User: Which surface does this antibody Fv cover on its target, a STAS domain-containing protein from Rhodanobacteraceae?

Target: MAGKRKTAPDGAHDHAAAAEVDTGRSEDALVVLPADCRMAAQAALKEELLGALKAGAIVLDGARVERTDTAALQMLVVFRRELDKCGGTLSWRGTSDALNEAAGVLGLVQILELPAIEPA

Starting Fv: VH: QVQLVQSGAEVKKPGSSVKVSCKASGGTSSLYYISWVRQAPGQGLEYLGEVMPTFDIINYNKKFKGRVTITADKSTSTAYMELSSLRSEDTAVYYCAREEIPLSGTGTTEFYWGQGTMVTVSS VL: DVVMTQSPLSLPVTLGQPASISCRSSQSLLRSNGDSMLNWFQQRPGQSPRRLIYKASNRASGVPDRFSGSGSGTDFTLKISRVEAEDVGVYYCMQQSRFSFTFGQGTKLEIK

Modelled complex:
Amino acid sequence: MAGKRKTAPDGAHDHAAAAEVDTGRSEDALVVLPADCRMAAQAALKEELLGALKAGAIVLDGARVERTDTAALQMLVVFRRELDKCGGTLSWRGTSDALNEAAGVLGLVQILELPAIEPA
Amino acid sequence: QVQLVQSGAEVKKPGSSVKVSCKASGGTSSLYYISWVRQAPGQGLEYLGEVMPTFDIINYNKKFKGRVTITADKSTSTAYMELSSLRSEDTAVYYCAREEIPLSGTGTTEFYWGQGTMVTVSS
Amino acid sequence: DVVMTQSPLSLPVTLGQPASISCRSSQSLLRSNGDSMLNWFQQRPGQSPRRLIYKASNRASGVPDRFSGSGSGTDFTLKISRVEAEDVGVYYCMQQSRFSFTFGQGTKLEIK
């Protein structure tokens, strides 16, 4: 099997997925969640996450989040599962009180693998 | 209890297409996948692909080389699988299956199957 | 592709005796969180499949406790502690960890 894939599968929604980034260490994709991370941001966030899947590791920065909703958090759950399918990872660089509270109320802390609440 | 009801059996000629529907009733989660699996007579199970309707995420088994198209209509709770350029080896029972994604790390997943749709491709 | 290999393919069992089915994966199914993404399904004659076990060892809702799963990584086992007449059917393992699902060939369990 050839090693390197220089492009994500362009225009290949239904075609062979790229394989072979078996160590995506230095290639992590950073996704910064917006301060207003609710339904109006959903389309942009979905597109950014879809692009980041190609890296095989997504690092989320949730430190700016001031507002969020069920749909935004559920999208992250789905993308964690999509990363699992290609052997990738989803991890957190930072969180906010609003994000942690919303995830807690929705019962999503464990499935999103939010870091243990850091004491301020 | 989720029930998945599929469209009826079809007899098709080689080179044509078939579209099978899968309608869900009773589902409570917005986080679920609808997968399509087929079983040729006397044979095992083979995955075709899946859709996550809420976010329009679709994954295909590449073995079918773009012959499979999977879609969903959230307003009717119905998923569809279309297989084109049919061949005699596509004769099989086609199942839909629904997996609900748990909302907690310790939650159980629920996994439901439709009754199957026999598709016969005869020359 | 991840290849799933079951043994035996045919399993005649005396009623009331234990049964054991093996499933081997060509690639590890282990996730970083420690889960092995391996399912077991039962298909009774003329019926749709039903899930018995998920994540290698967890029984699905409504599955009797005589069914148990074990294993991790590449080697997995489904056990039935005491086979009953209703257990007749074909058993499939399925990986759910990479790219697309793949199934084992099936093990046909019959009462002899």
């Amino acid at each position: 099997m050839a090693g390197k894939r220089k492009t994500a599968p362009d225009g290949a929604h239904d075609h062979a997925a790229a394989a072979e980034v078996d160590t995506g260490r230095s290639e992590d994709a950073l996704v910064v969640l917006p301060a207003d991370c609710r339904m109006a941001a959903q389309a942009a966030l979905k597109e950014e996450l879809l692009g980041a899947l190609k890296a095989g590791a997504i690092v989320l920065d949730g430190a700016r989040v001031e507002r969020t909703d069920t749909a935004a958090l559920q999208m992250l759950v789905v993308f964690r599962r999509e990363l699992d399918k290609c052997g990738g990872t989803l991890s957190w660089r930072g969180t906010s009180d609003a994000l942690n509270e919303a995830a807690g109320v929705l019962g999503l802390v464990q499935i999103l693998e939010l870091p243990a609440i850091e004491p301020a | 209890q989720v029930q998945l009801v599929q469209s009826g059996a079809e007899v098709k000629k080689p080179g044509s297409s078939v579209k099978v529907s899968c309608k869900a009733s009773g589902g409570t989660s917005s986080l679920y996948y609808i997968s399509w699996v087929r079983q040729a007579p006397g044979q095992g199970l083979e995955y075709l692909g899946e859709v996550m309707p809420t976010f329009d995420i679709i994954n295909y088994n590449k073995k079918f080389k773009g012959r499979v198209t999977i879609t969903a209509d959230k307003s009717t709770s119905t998923a569809y699988m279309e297989l084109s350029s049919l061949r005699s080896e596509d004769t099989a029972v086609y199942y839909c299956a629904r997996e609900e994604i748990p909302l907690s790390g310790t939650g159980t997943t629920e996994f439901y199957w439709g009754q199957g749709t026999m598709v016969t491709v005869s020359s | 592709d991840v290849v799933m290999t079951q043994s035996p393919l045919s399993l005649p069992v005396t009623l009331g005796q234990p049964a054991s089915i093996s499933c081997r994966s060509s690639q590890s199914l282990l996730r970083s969180n420690g889960d092995s993404m391996l399912n077991w399904f039962q298909q009774r004659p003329g019926q749709s499949p039903r899930r018995l076990i998920y994540k290698a060892s967890n029984r699905a809702s409504g599955v009797p406790d005589r069914f148990s799963g074990s294993g991790s990584g590449t080697d997995f086992t489904l056990k039935i502690s005491r086979v009953e007449a209703e257990d007749v059917g074909v058993y499939y393992c399925m990986q759910q960890s990479r790219f697309s699902f793949t199934f084992g060939q099936g093990t046909k369990l019959e009462i002899k």

Advisor: Mainly a helical stretch from Q74 to K85. Heavy-chain loops cover its nonpolar patch of M75, V78 and F79, while both chains meet the charged cluster of R81, E82, D84 and K85. The structures and binding effects are all predictions and may be mistaken.

Binder residues carry H: or L: for the heavy or light chain, and target residues have no prefix. Numbering is sequential along each chain. Each variant is built on the parent, the best design so far.

User: What does H:F55R do?

Advisor: H:F55, in CDR-H2, lies against Q74, M75 and V78 and makes a backbone hydrogen bond to K46. With arginine, predicted affinity is far lower. No reliable pose emerges, but a charged side chain probably suits this largely nonpolar patch poorly.

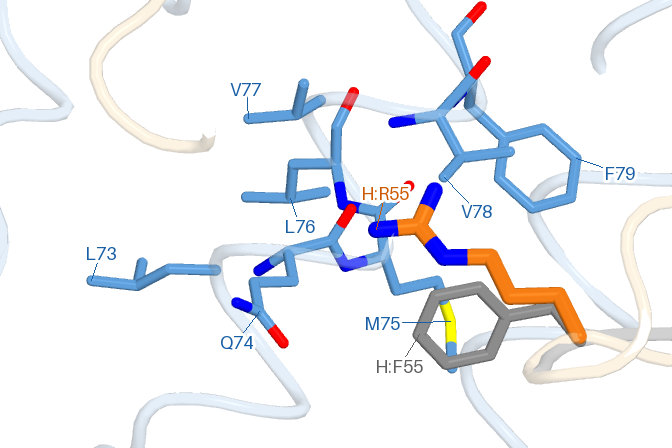
H:F55R on the parent's pose near Q74, M75 and V78, with the old side chain gray, the new one orange and target residues blue. Throughout, dashed lines are the polar contacts of just the one model drawn; the text follows the consensus of the predictions, so the two can differ.

User: And L:N33F?

Advisor: This CDR-L1 asparagine only grazes R80 and E113. The swap is predicted to be tolerated, and the parent stays. Phenylalanine rests against R80, Q110 and E113, though such polar partners may offer a ring little reward.

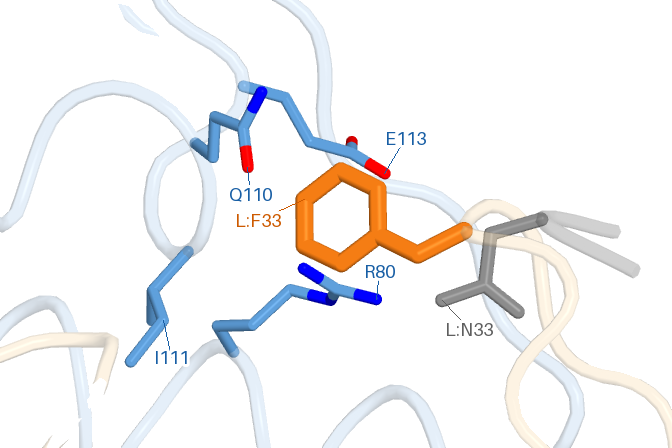
L:N33F beside R80, Q110 and E113.

User: What about H:Y33F + H:E50D + H:L103Q?

Advisor: H:Y33, in CDR-H1, contacts R81 and E82 and hydrogen-bonds to the latter. H:E50 forms a salt bridge with K85 near the like-charged E82, and H:L103 brushes Q74 and L108. The variant scores far below the parent, with no dependable pose. Losing the hydroxyl or shortening the acid could break polar contacts, but neither swap is isolated.

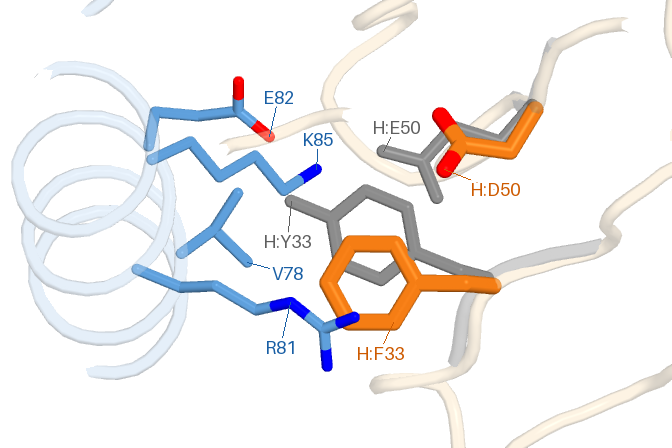
H:Y33F and H:E50D on the parent's pose near R81, E82 and K85.

User: And H:Y33D + H:E50Q + H:L103Q?

Advisor: These replace the same residues, including the partners of E82 and K85. Predicted affinity is again much lower, and the pose is uncertain. Aspartate may repel E82, while glutamine at H:50 cannot keep the salt bridge.

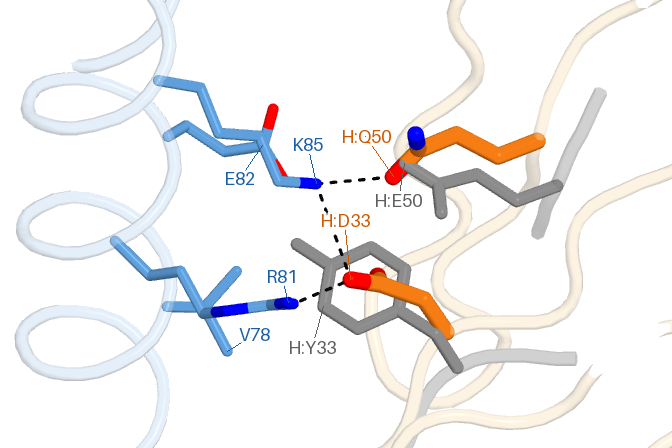
H:Y33D and H:E50Q near R81, E82 and K85.

User: How does H:N59Y fare?

Advisor: H:N59, in CDR-H2, hydrogen-bonds to E82. The variant scores about level with the parent and is not kept. Tyrosine also bonds to E82 and lies against it. As the pose shifts, H:L31 reaches V78, but H:I57 leaves E82 and L:F99 loses its backbone bond to K85, so gains and losses may cancel.

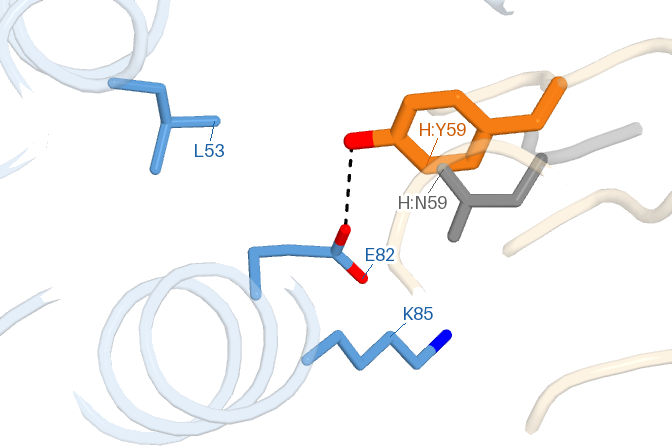
H:N59Y with target residues L53, E82 and K85.

User: What happens with H:Y33Q + L:Q96E + L:F99G?

Advisor: H:Y33 holds R81 and E82, while in CDR-L3, L:Q96 skims R81 and L:F99 bonds to K85, backbone to backbone. Predicted affinity is essentially unchanged, so the parent remains. H:Q33 hydrogen-bonds to K85 and H:L31 gains V78, perhaps offsetting the lost tyrosine. L:E96 still only skims R81, and glycine keeps the backbone bond, which needs no side chain.

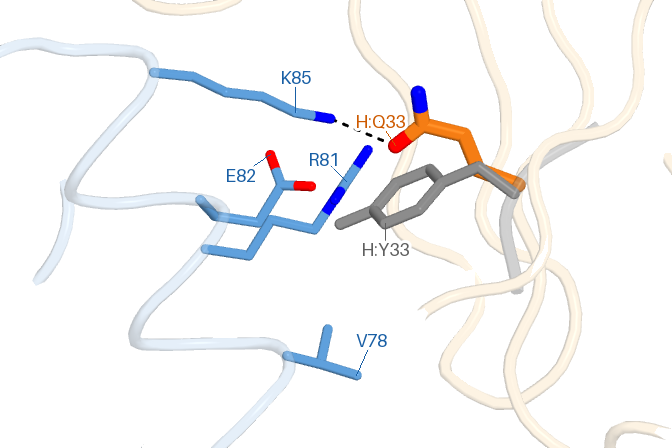
H:Y33Q among V78, R81, E82 and K85.

User: And L:S97N?

Advisor: This CDR-L3 serine sits at the fringe of D84 and K85. The swap is predicted to be tolerated but is not carried forward. Although the pose moves, asparagine stays just as peripheral, which probably explains the indifference.

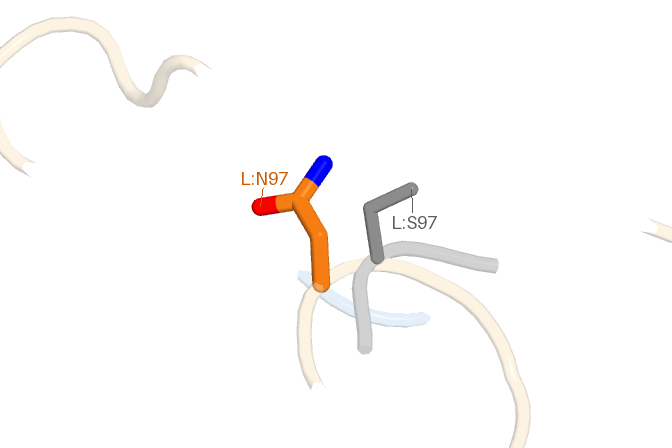
L:S97N, with no target residue near enough to draw.

User: What about H:M52F + H:G105P + L:S97N?

Advisor: H:M52 rests on V78, H:G105 in CDR-H3 grazes I111, and L:S97 borders D84 and K85. Together the swaps are predicted to be severely damaging, leaving no trustworthy pose. Since L:S97N is tolerated alone, suspicion falls on the heavy chain, where a rigid ring might crowd V78 or proline might reshape the loop.

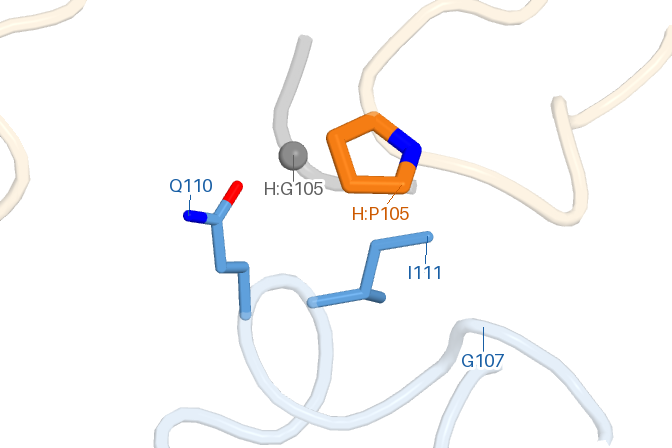
H:G105P near G107, Q110 and I111.

User: And H:L31I + H:D56G + L:Q96E?

Advisor: H:L31 leans on Q74, while H:D56 and L:Q96 scarcely reach K46 and R81, respectively. This variant scores far below the parent and cannot be placed reliably. Isoleucine's branching or glycine's flexibility could disturb the heavy-chain loops, but the cause is unresolved.

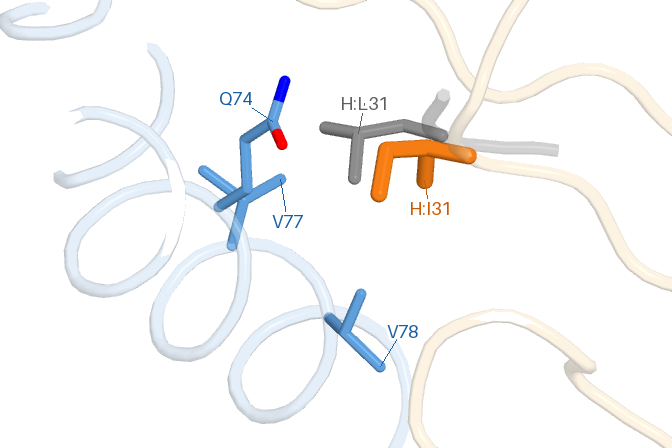
H:L31I beside Q74, V77 and V78.

User: How about H:I57M + H:L103V + L:F101R?

Advisor: H:I57 sits against F79 and E82. H:L103 lightly touches Q74 and L108, as L:F101 does R81. Predicted affinity is far lower, with no clear pose. Arginine might repel R81, or methionine might fit F79 less well.

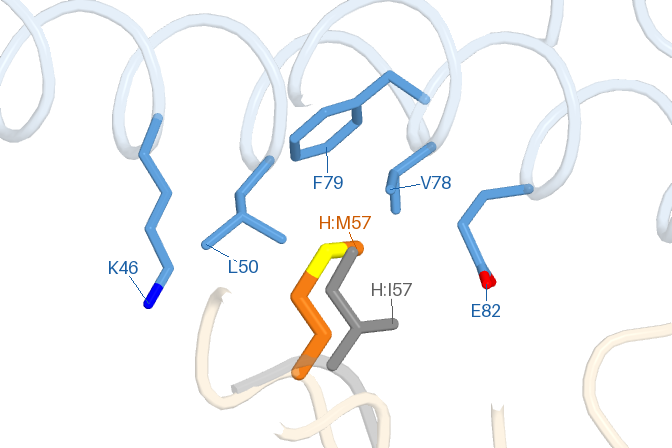
H:I57M near V78, F79 and E82.

User: What does H:Y33K do alone?

Advisor: It replaces the ring that lies along R81 and bonds to E82. The swap is predicted to be highly damaging. There is no reliable pose to inspect, but glutamine is tolerated here in one combination, so positive charge near R81 and K85 may matter beyond the loss of the ring.

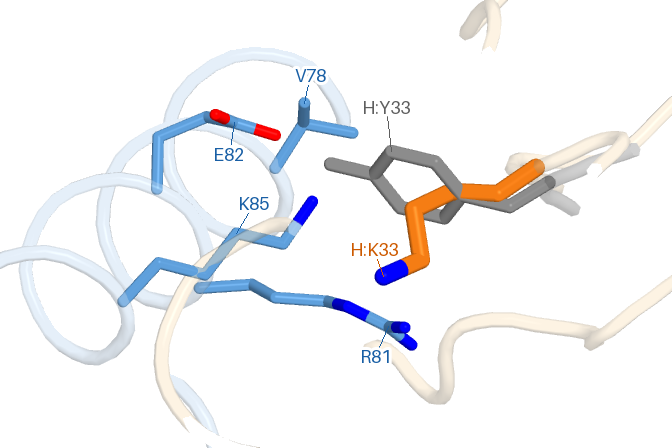
H:Y33K on the parent's pose beside R81, E82 and K85.

User: And H:E99D?

Advisor: H:E99, in CDR-H3, forms a salt bridge with R81. Predicted affinity is much higher with aspartate, and this variant becomes the parent. The same bridge persists, so the contacts alone do not explain the gain. A shorter, less flexible acid may hold R81 with less strain.

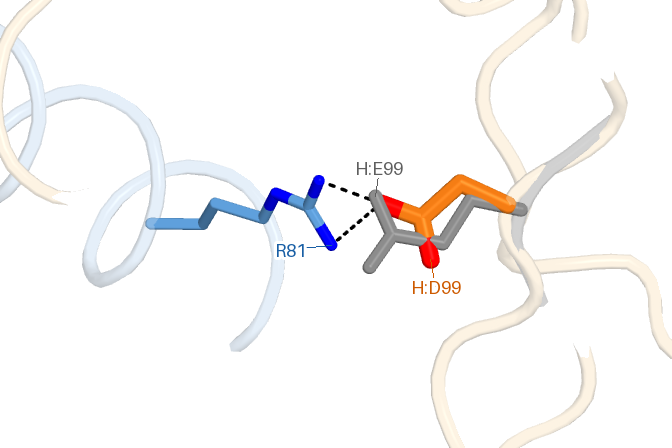
H:E99D next to R81.

User: What about H:G105P by itself?

Advisor: In the new parent, H:G105 brushes G107, Q110 and I111. The variant scores above the parent and replaces it. Proline settles against Q110 in a shifted pose and may also stiffen CDR-H3. That makes H:M52F the likelier culprit in the earlier triple swap, although the parent differs.

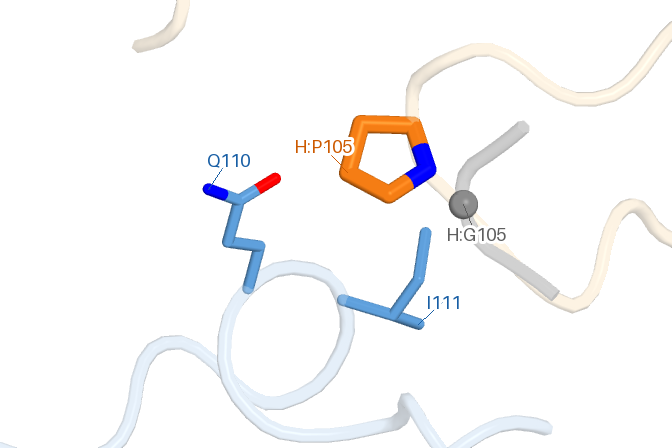
H:G105P near Q110 and I111, with the old binder laid onto the new pose.

User: And H:I101V + H:G107Q + L:S100P?

Advisor: H:I101 lies against R81, and the other two have no lasting target contact. The set is predicted to be advantageous, and all three swaps enter the parent. Valine keeps R81, H:Q107 and L:P100 still lack steady partners, and a shift in pose brings H:L31 onto V78. The loops may seat better, but no single swap can take the credit.

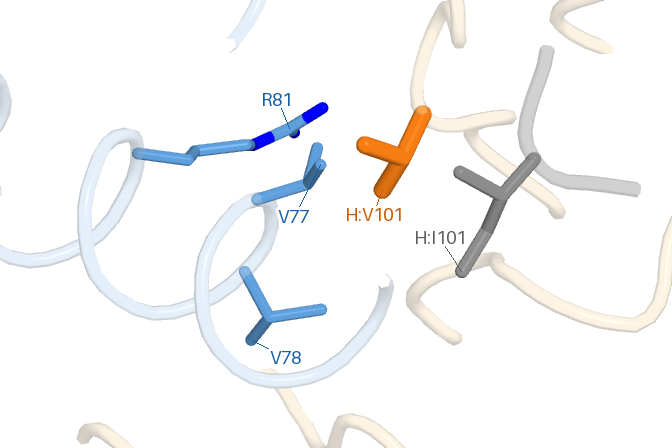
H:I101V beside V77, V78 and R81.

User: How does L:S32I fare?

Advisor: L:S32, in CDR-L1, only just reaches R80. Predicted affinity hardly changes, and the parent stands. Isoleucine finds no steady partner, so its extra bulk presumably goes unused.

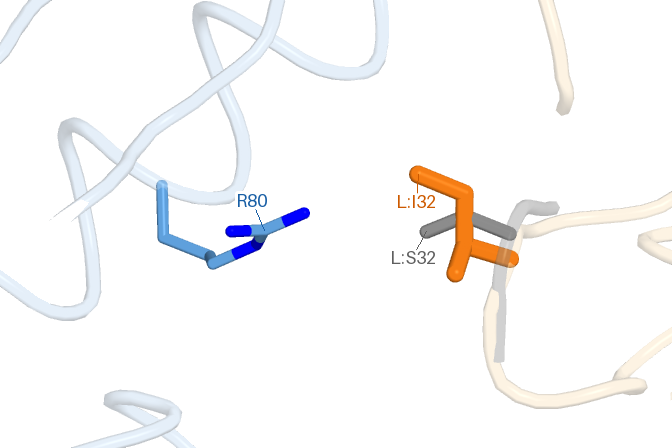
L:S32I near R80.

User: What about H:Y33F + H:P105G + L:S32R?

Advisor: H:Y33 engages R81 and E82, H:P105 rests on Q110, and L:S32 grazes R80. The variant scores far below the parent and is dropped. H:F33 now only brushes E82 and K85, and H:G105 skims I111. L:R32 forms a salt bridge with E113 but sits near the like-charged R80.

In the shifted pose, H:D99 loses its bridge to R81, and H:F55 loses Q74 and its backbone bond to K46. These losses apparently outweigh a new salt bridge from H:D56 to K46 and new contacts of H:F55 with K46 and H:L103 with Q74.

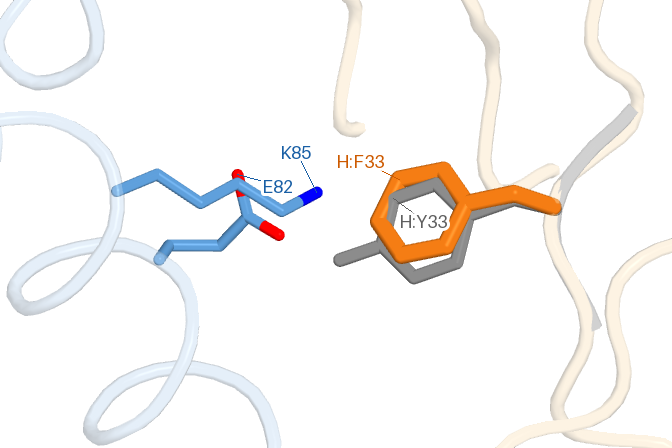
H:Y33F near E82 and K85, with the old binder laid onto the new pose.

User: Where does that leave the design?

Advisor: The best design carries H:E99D + H:I101V + H:G105P + H:G107Q + L:S100P. Its predicted affinity is far higher than that of the starting Fv, and its interface is modelled with confidence.

Final Fv: VH: QVQLVQSGAEVKKPGSSVKVSCKASGGTSSLYYISWVRQAPGQGLEYLGEVMPTFDIINYNKKFKGRVTITADKSTSTAYMELSSLRSEDTAVYYCARDEVPLSPTQTTEFYWGQGTMVTVSS VL: DVVMTQSPLSLPVTLGQPASISCRSSQSLLRSNGDSMLNWFQQRPGQSPRRLIYKASNRASGVPDRFSGSGSGTDFTLKISRVEAEDVGVYYCMQQSRFPFTFGQGTKLEIK

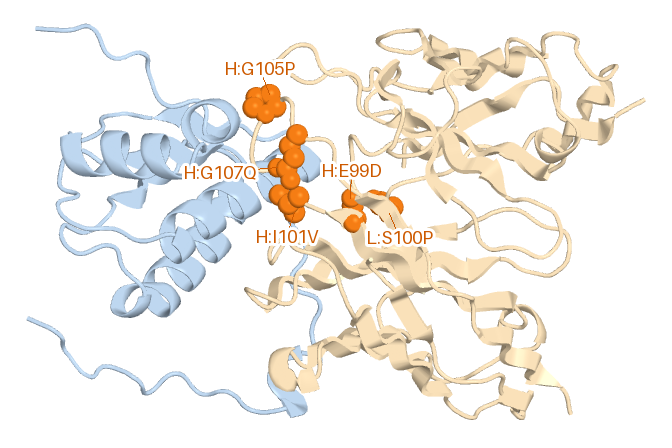
The whole final complex, with the target pale blue, the binder pale orange and side chains that differ from the start as orange spheres.

User: What does this target want from a binder?

Advisor: The predictions favor nonpolar cover over M75, V78 and F79, supplied by H:L31, H:M52, H:I57 and the ring of H:F55. For the charged cluster they favor matched partners: above all a short acid at H:99 for R81, alongside H:Y33 and H:N59 bonding to E82, H:E50 pairing with K85 and L:R31 with D84. They also favor proline at H:105 against Q110 and, as a group, H:V101, H:Q107 and L:P100.

They disfavor arginine at H:55 and lysine at H:33, and suggest caution with combinations that remove the tyrosine's bond to E82 without a substitute or put a ring at H:52. Extra nonpolar bulk at L:32 or L:33, on the rim, brings no predicted gain.